Side-chain swaps in a nanobody against an acyl-CoA thioester hydrolase

The target is an acyl-CoA thioester hydrolase from Opitutae.

Target sequence: MIRSETDIRVRYAETDAMGFVHHANYLIWFELARIEMLDALDMPYQKMEEQGYLLPVLKAELNYKQAAYFDDRLKVFCYVKEKPKVRIVIEYEVFRGATMLCSGSTEHAFINREGQPVRPVKSVMESFAQAIDSN

Starting nanobody, numbered sequentially rather than by an antibody scheme: QVQLVESGGGLVQAGDSLRLSCAASGRTSDLSALGWFRQAPGKERERVASIILSLDLIDYADSVKGRFTISRDNAKRTLYLQMNTLKPEDTAVYYCAALTRDDRLYWGQGTQVTVSS

Computed backbone of the complex, before any changes:
């Protein structure tokens, strides 16, 4: 499987007046982790978009376990366990030290510029498959 | 507008228990979180325990886990903090806090807890 790790330091803009992180910010952290994973695979969003592919989020699921607070030091893990076809599922875990704060997933489609579901070009599919098989 | 009044503080010996209460009045139907904070002399105010209503979660500072329990009684509009096995390090002014969904934070005036060895 593909496994990626991103460090996050919680900022004031992500917290409410009581100092805890609004639950919507986890989706932004998932996105940061996903971007870093794709960069590491040499498939950044910008490169795919230049080639005529978009990778919109179709579905997100989050399970909140404990709160995050201003200035928390978090690790966001990103996993791809199954080889993608027209869709890709990405799983996430958010930790503060040994404590899991949240788990979740996002499901994405590969679409063309006209909004139609497509299989990505062979080179992209092989990059995902190779990365999944090598781990 | 939310008004908060703490009670139940006092002077106790190490190992004792205390129960703090926070009576809420005013527009309490629009709350997103409730909590207890404390401030020791010369230190910044710190979170002790909170109820995050939007996520249905209760969270504690590491220093109080297993000793303190936050709870509430909606019918009485009262937030509680049960403090067991008190230590001198728990000495502080304890504040009740309420957060509204439009991100306005209200504080009580505080209640002193002093734990002697």
């Amino acid at each position: 499987m593909i496994r990626s790790e991103t460090d996050i330091r919680v900022r004031y803009a992500e917290t409410d007046a009581m100092g805890f992180v609004h639950h919507a910010n986890y989706l932004i952290w998932f996105e940061l982790a996903r971007i870093e994973m794709l960069d590491a695979l040499d498939m950044p969003y910008q490169k795919m978009e230049e080639q005529g592919y978009l990778l919109p989020v179709l579905k997100a699921e989050l399970n909140y376990k404990q709160a995050a607070y201003f200035d928390d030091r978090l690790k966001v893990f990103c996993y791809v366990k199954e080889k993608p076809k027209v869709r890709i599922v990405i799983e996430y875990e958010v930790f503060r030290g040994a404590t899991m704060l949240c788990s979740g997933s996002t499901e994405h489609a590969f679409i063309n510029r006209e909004g139609q579901p497509v299989r990505p070009v062979k080179s992209v599919m092989e990059s995902f498959a190779q990365a999944i098989d090598s781990n | 507008q939310v008004q908060l009044v703490e009670s139940g503080g006092g002077l106790v010996q190490a190992g004792d228990s205390l129960r703090l209460s926070c009576a809420a009045s005013g527009r309490t139907s629009d709350l997103s979180a409730l909590g207890w904070f404390r401030q020791a002399p010369g230190k910044e105010r710190e979170r002790v325990a909170s109820i995050i209503l939007s996520l249905d979660l209760i969270d504690y500072a590491d220093s109080v886990k297993g000793r303190f329990t936050i709870s509430r009684d909606n019918a009485k509009r009262t937030l509680y903090l049960q403090m067991n096995t008190l230590k001198p390090e728990d000495t502080a002014v304890y504040y009740c806090a309420a957060l509204t969904r439009d991100d306005r934070l209200y504080w009580g005036q505080g209640t002193q807890v002093t734990v002697s060895s």

All structures and binding effects described here are computed, and none has been measured.

From what the model says, S54N/L55Y/L99H likely diminishes binding relative to the starting nanobody, which serves as the parent. In the parent's CDR2, Ser54 grazes the target's His23, and Leu55 rests against that histidine and the target's Tyr64. Leu99, in CDR3, lies on the target loop formed by Asp16, Ala17 and Met18. The variant cannot be placed with confidence, so its contacts are unknown and no single swap can be blamed.

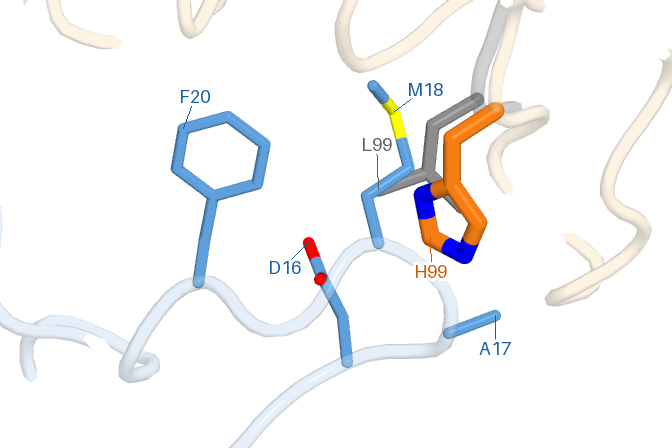
L99H beside the target's Asp16, Ala17, Met18 and Phe20, with the old side chain in gray, the new one in orange and target residues in blue. The close-ups each come from a single predicted structure, whose polar contacts are dashed; some don't hold up in repeat predictions, and the text doesn't count them.

The CDR3 pair L99K/L105N is predicted to weaken binding to the target. Both parent leucines touch the target's Ala17, and both give way to polar side chains. No reliable complex emerges, perhaps because the loop loses nonpolar cover.

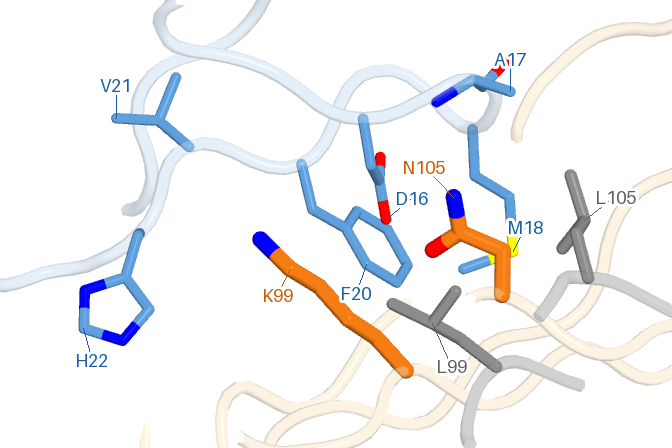
L99K/L105N near the target's Asp16, Ala17, Met18, Phe20, Val21 and His22.

Assuming the binder acquires L99R alone, the complex is expected to be less stable. Arginine could in principle pair with the target's Asp16, but the model finds no convincing arrangement. Leucine's compact fit against the target's Ala17 and Met18 seems to matter more than an opposite charge.

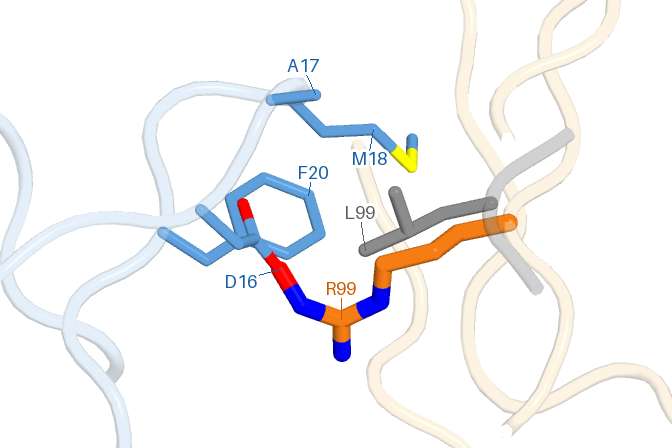
L99R with the target's Asp16, Ala17, Met18 and Phe20.

For I52E/A97L/L99E, the computed effect on binding is unfavorable. The parent's Ile52, in CDR2, leans on the target's Phe20, while Ala97, in CDR3, just reaches the target's Met18. The variant's position is uncertain. Two carboxylates replace hydrocarbon contacts, one near the target's acidic Asp16, which could be costly, although the added bulk at 97 may also contribute.

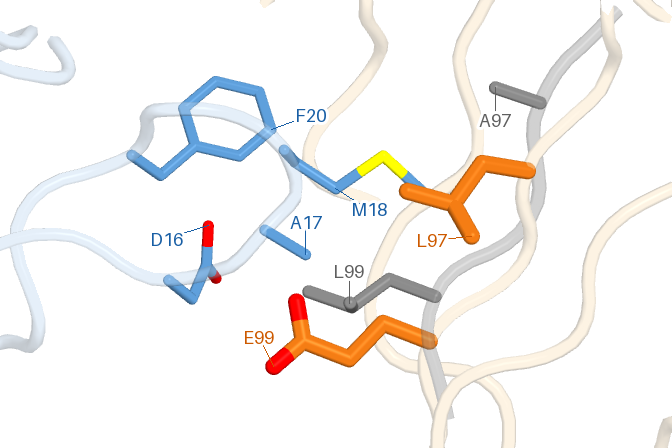
A97L and L99E near the target's Asp16, Ala17, Met18 and Phe20.

Our calculations indicate that L99W disfavors complex formation. Tryptophan offers ample nonpolar surface, yet it yields no dependable binding geometry. Hydrophobicity alone is apparently insufficient here, and the target's Asp16–Met18 loop may suit the size and shape of leucine.

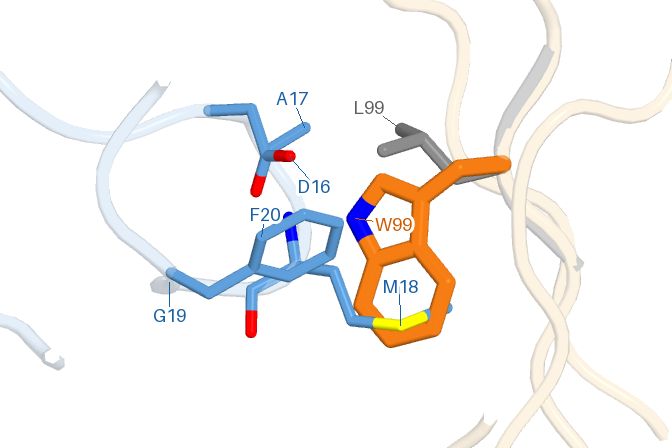
L99W, laid onto the parent's pose, with the target's Asp16, Ala17, Met18, Gly19 and Phe20.

Judged against the parent, D59L confers diminished predicted binding. The binder's Asp59, in CDR2, touches the target's Tyr69 and forms a hydrogen bond with it. Leucine's side chain cannot make that bond, and with the variant's placement unresolved, there is no evidence of a contact to compensate in this setting.

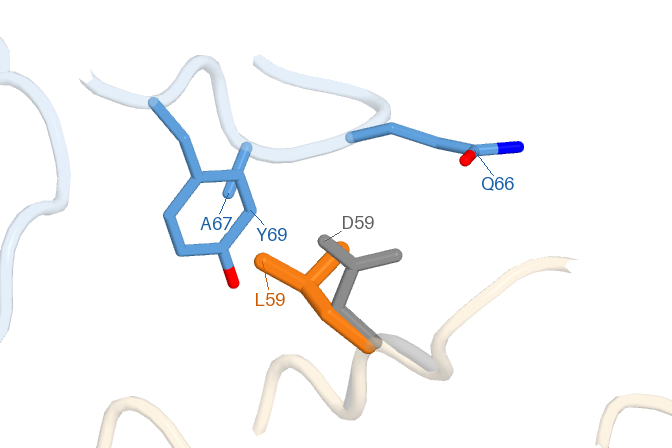
D59L, laid onto the parent's pose, with the target's Gln66, Ala67 and Tyr69.

According to the model, I52L likely reduces binding. The swap keeps the size and nonpolar character of the side chain facing the target's Phe20 and only moves its branch point. Even so, the complex is no longer well defined, which suggests that shape matters at this position.

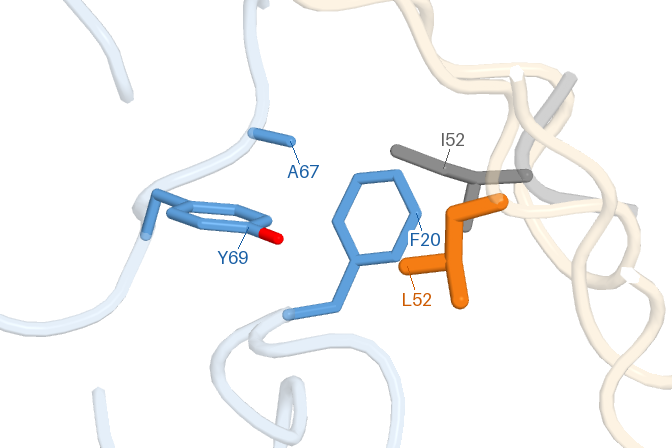
I52L beside the target's Phe20, Ala67 and Tyr69.

In CDR2, I52T is predicted to weaken binding to the target. Threonine branches at the beta carbon, as isoleucine does, but is shorter and carries a hydroxyl. It gives no trustworthy complex, so branching alone does not seem to replace isoleucine's contact with the target's Phe20.

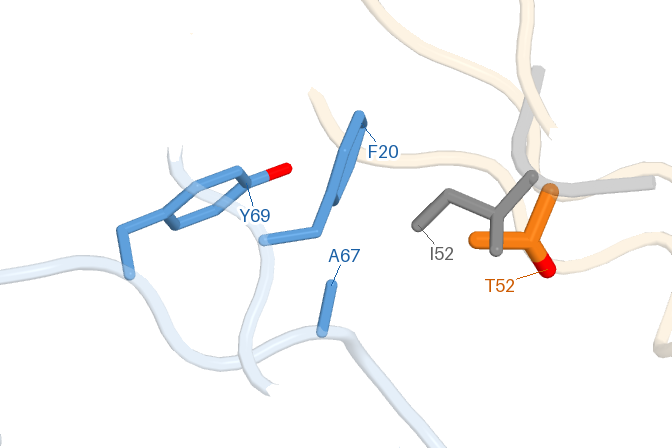
I52T beside the target's Phe20, Ala67 and Tyr69.

If the binder acquires D59Y, the modelled complex becomes less stable. Tyrosine could in principle stack with the target's Tyr69 or hydrogen-bond to it in place of aspartate, but the model settles on no clear pose. The ring may be too large for the site.

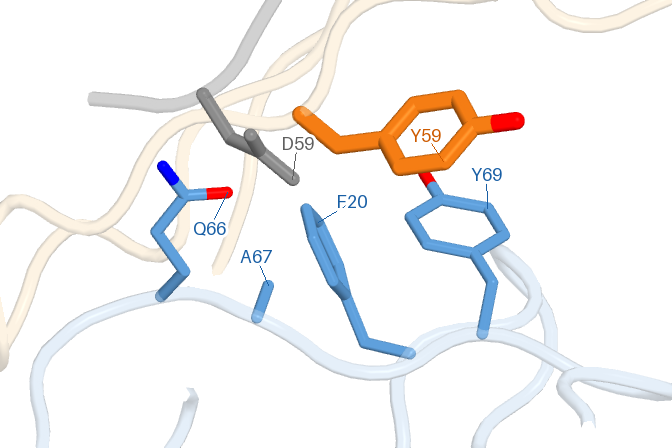
D59Y among the target's Phe20, Gln66, Ala67 and Tyr69.

The CDR2 combination S50N/L57H/D59S is computed to be unfavorable for binding. In the parent, Ser50 brushes the target's Tyr69, and Leu57 lies along the target's Tyr64, Lys65 and Gln66, where a strand runs into a loop. The swaps alter this surface and the hydrogen-bonding Asp59 together. With no credible pose, their effects cannot be separated.

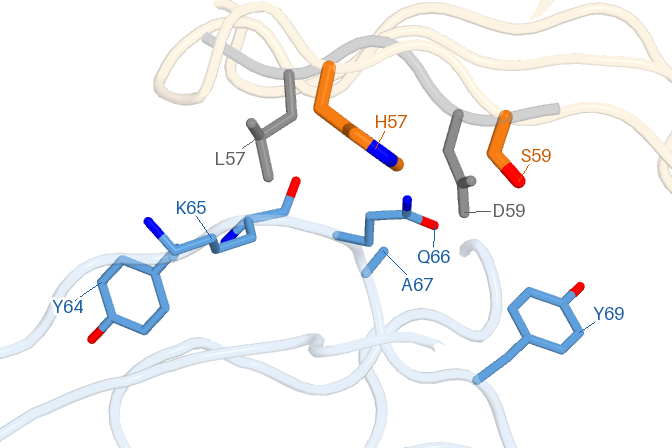
L57H and D59S with the target's Tyr64, Lys65, Gln66, Ala67 and Tyr69.

The calculations indicate that L55E/A97K/L99M disfavors complex formation. Charges replace the leucine on the target's His23 and Tyr64 and the small alanine beside its Met18. Methionine at 99 is a milder change, but the variant cannot be reliably positioned, so its merit on its own remains unknown.

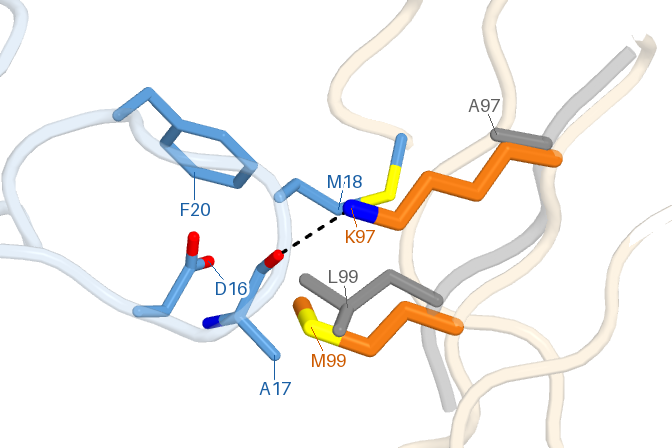
A97K and L99M near the target's Asp16, Ala17, Met18 and Phe20.

Compared with the parent, L34H/L57R confers poorer predicted binding. Leu34, in CDR1, has only a glancing contact with the target's Met18, while arginine at 57 would bring positive charge toward the target's Lys65. The binding geometry is left in doubt, and either loss of a nonpolar side chain could be responsible.

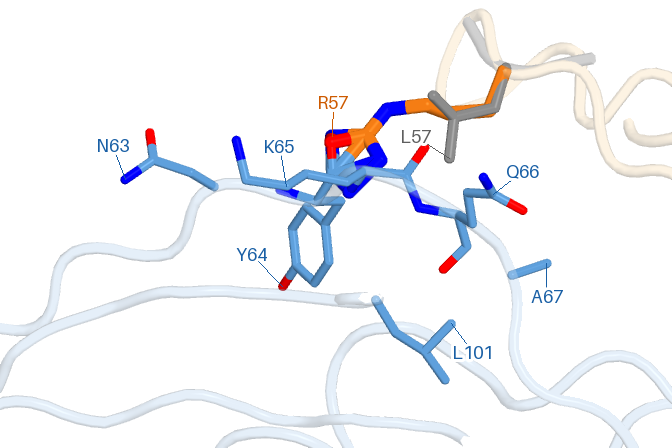
L57R with the target's Asn63, Tyr64, Lys65, Gln66, Ala67 and Leu101.

From what the model says, L34V/L105F likely lowers affinity. Both positions stay hydrophobic, but the side chain near the target's Met18 shrinks and the one on its Ala17 grows into a ring. No firm pose results, and the parent's contacts do not reveal which swap is at fault.

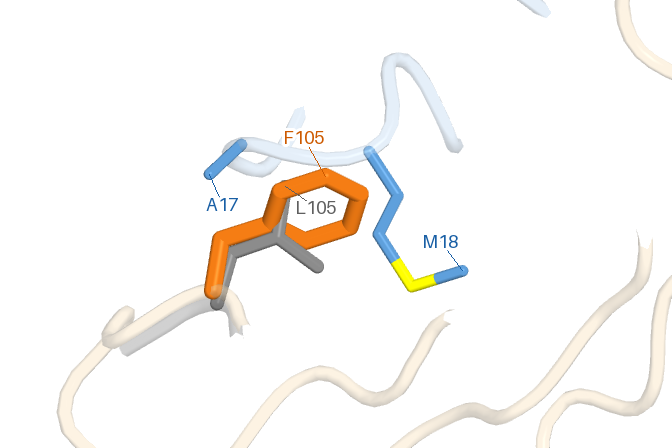
L105F beside the target's Ala17 and Met18.

Spanning CDR2 and CDR3, I52V/D103G is predicted to weaken binding. The parent's Asp103 sits close to the like charge of the target's Asp16, but it also hydrogen-bonds to the backbone of the target's Ala17. Glycine removes the entire side chain along with the charge, while valine trims the residue facing the target's Phe20. Either could explain why the variant finds no secure position.

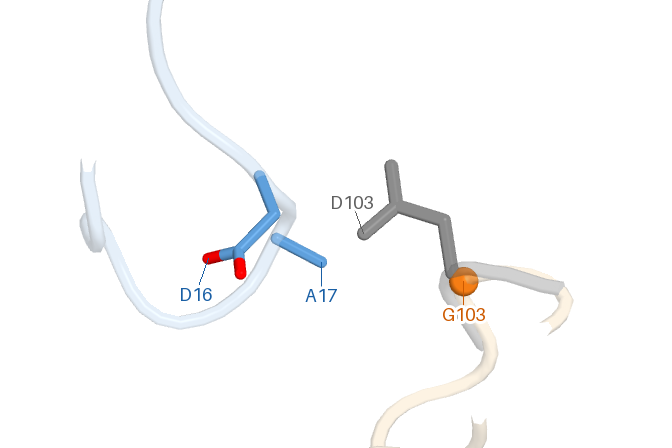
D103G beside the target's Asp16 and Ala17.

Assuming the binder acquires L57M, the complex is expected to be about as stable as before. Methionine keeps leucine's contacts with the target's Tyr64, Lys65 and Gln66 and extends to its Ala67, while the binder's Asp59 stops packing against the target's Tyr69. The gain and loss may cancel. The swap is not carried forward, so the starting nanobody remains the parent.

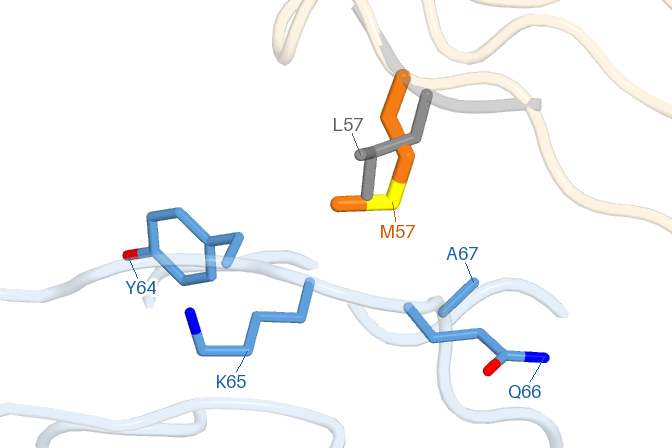
L57M along the target's Tyr64, Lys65, Gln66 and Ala67.

For A33E/S54E, the computed effect on binding is favorable. Glu33, in CDR1, keeps alanine's contacts with the target's Met18 and Phe20 but brings a negative charge near its Asp16. Glu54, like the serine before it, only skims the target's His23, and the binder's Asp59 loses its packing on the target's Tyr69 while keeping the hydrogen bond. These contacts do not explain the gain, and neither swap can be credited alone. This variant becomes the parent.

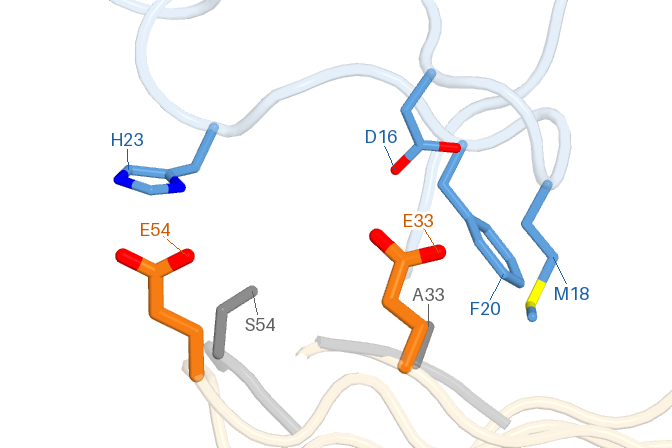
A33E/S54E with the target's Asp16, Met18, Phe20 and His23.

Our calculations indicate that S50I/D59V/D103N favors complex formation. Ser50 touches the target's Phe20 in the current parent, and Ile50 covers both that ring and the target's Met18. Val59 gives up the hydrogen bond to the target's Tyr69 and rests on Phe20 as well. Asn103 keeps aspartate's contacts, including the bond to the target's Ala17 backbone, without opposing the charge of its Asp16. The binder's framework Arg47 also moves its hydrogen bond from the target's Tyr69 to the Met18 backbone.

Fuller nonpolar packing and reduced repulsion are plausible causes, although their shares are unknown. The contrast with D59L and D59Y suggests that the bond from Asp59 is dispensable given a suitable replacement and suitable neighbors. All three swaps pass into the new parent.

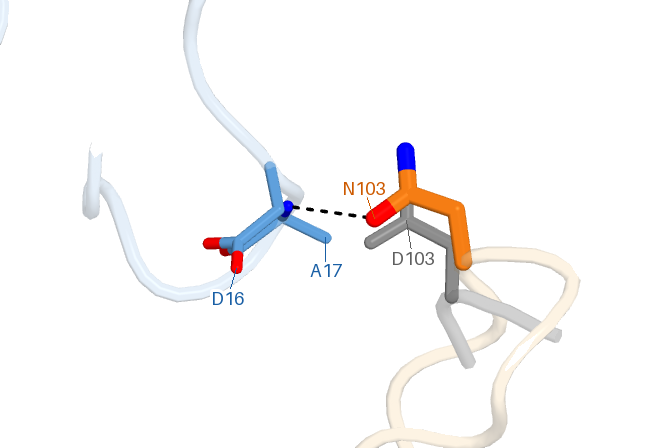
D103N beside the target's Asp16 and Ala17.

Judged against that parent, L55M confers improved predicted binding. Methionine retains leucine's contacts with the target's His23 and Tyr64 and also reaches its Tyr26, a helical residue like His23. Nearby, the binder's Glu54 now packs against His23 and its Leu57 against Tyr64. The longer, flexible side chain probably fits better among these aromatic rings. The swap is kept.

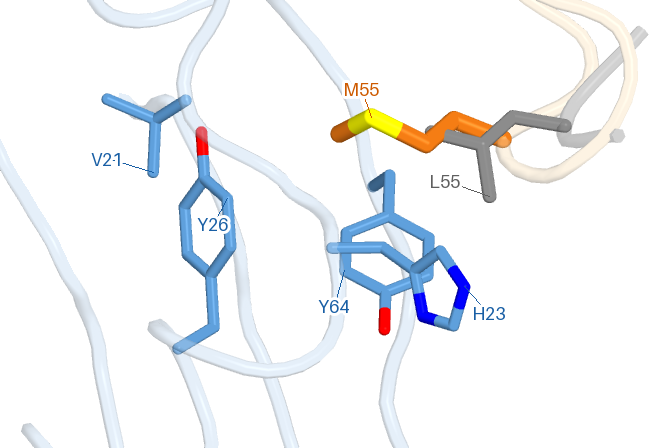
L55M among the target's Val21, His23, Tyr26 and Tyr64.

The best design overall is A33E/S50I/S54E/L55M/D59V/D103N. It is predicted to bind far better than the starting nanobody, although confidence in its modelled interface is only moderate.

Final sequence: QVQLVESGGGLVQAGDSLRLSCAASGRTSDLSELGWFRQAPGKERERVAIIILEMDLIVYADSVKGRFTISRDNAKRTLYLQMNTLKPEDTAVYYCAALTRDNRLYWGQGTQVTVSS

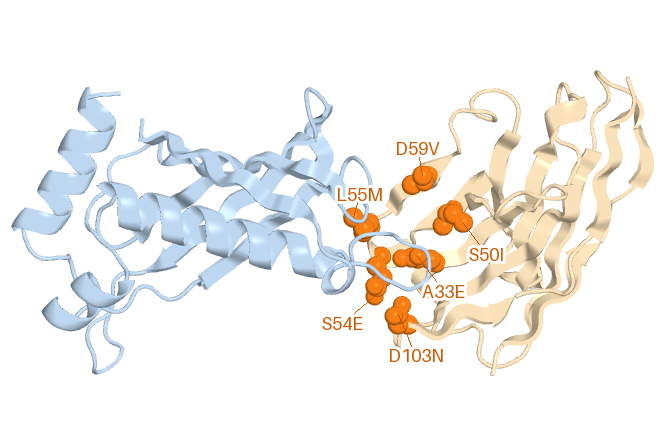
The whole final complex, with the target in pale blue, the binder in pale orange and the side chains that differ from the start as orange spheres.

The predictions favor a binder that covers the target's Met18 and Phe20 with closely fitting, mostly nonpolar side chains. The binder's Ile50, Ile52 and Val59 gather on Phe20, while its Phe37, Ile50, Leu99 and Leu105 meet Met18. Polar groups serve at the backbone of this target loop, where the binder's Arg47 hydrogen-bonds to Met18 and its neutral Asn103 to Ala17.

At the aromatic patch formed by the target's His23, Tyr26 and Tyr64, the predictions favor methionine at binder position 55. Leucine or methionine suits position 57, along the target's Tyr64–Gln66. In the final model, the binder's Glu54 hydrogen-bonds to the target's His23, and its Glu33 rests on Met18 despite the nearby charge of Asp16, but the value of each glutamate alone is untested.

The predictions disfavor replacing the binder's Ile52 or Leu99. Even leucine or threonine at 52 lowers computed binding, as does arginine or tryptophan at 99, and every combination that alters either position also fares worse. Leucine or tyrosine at 59 is likewise best avoided as a lone swap, since the favored valine appears only together with Ile50 and Asn103.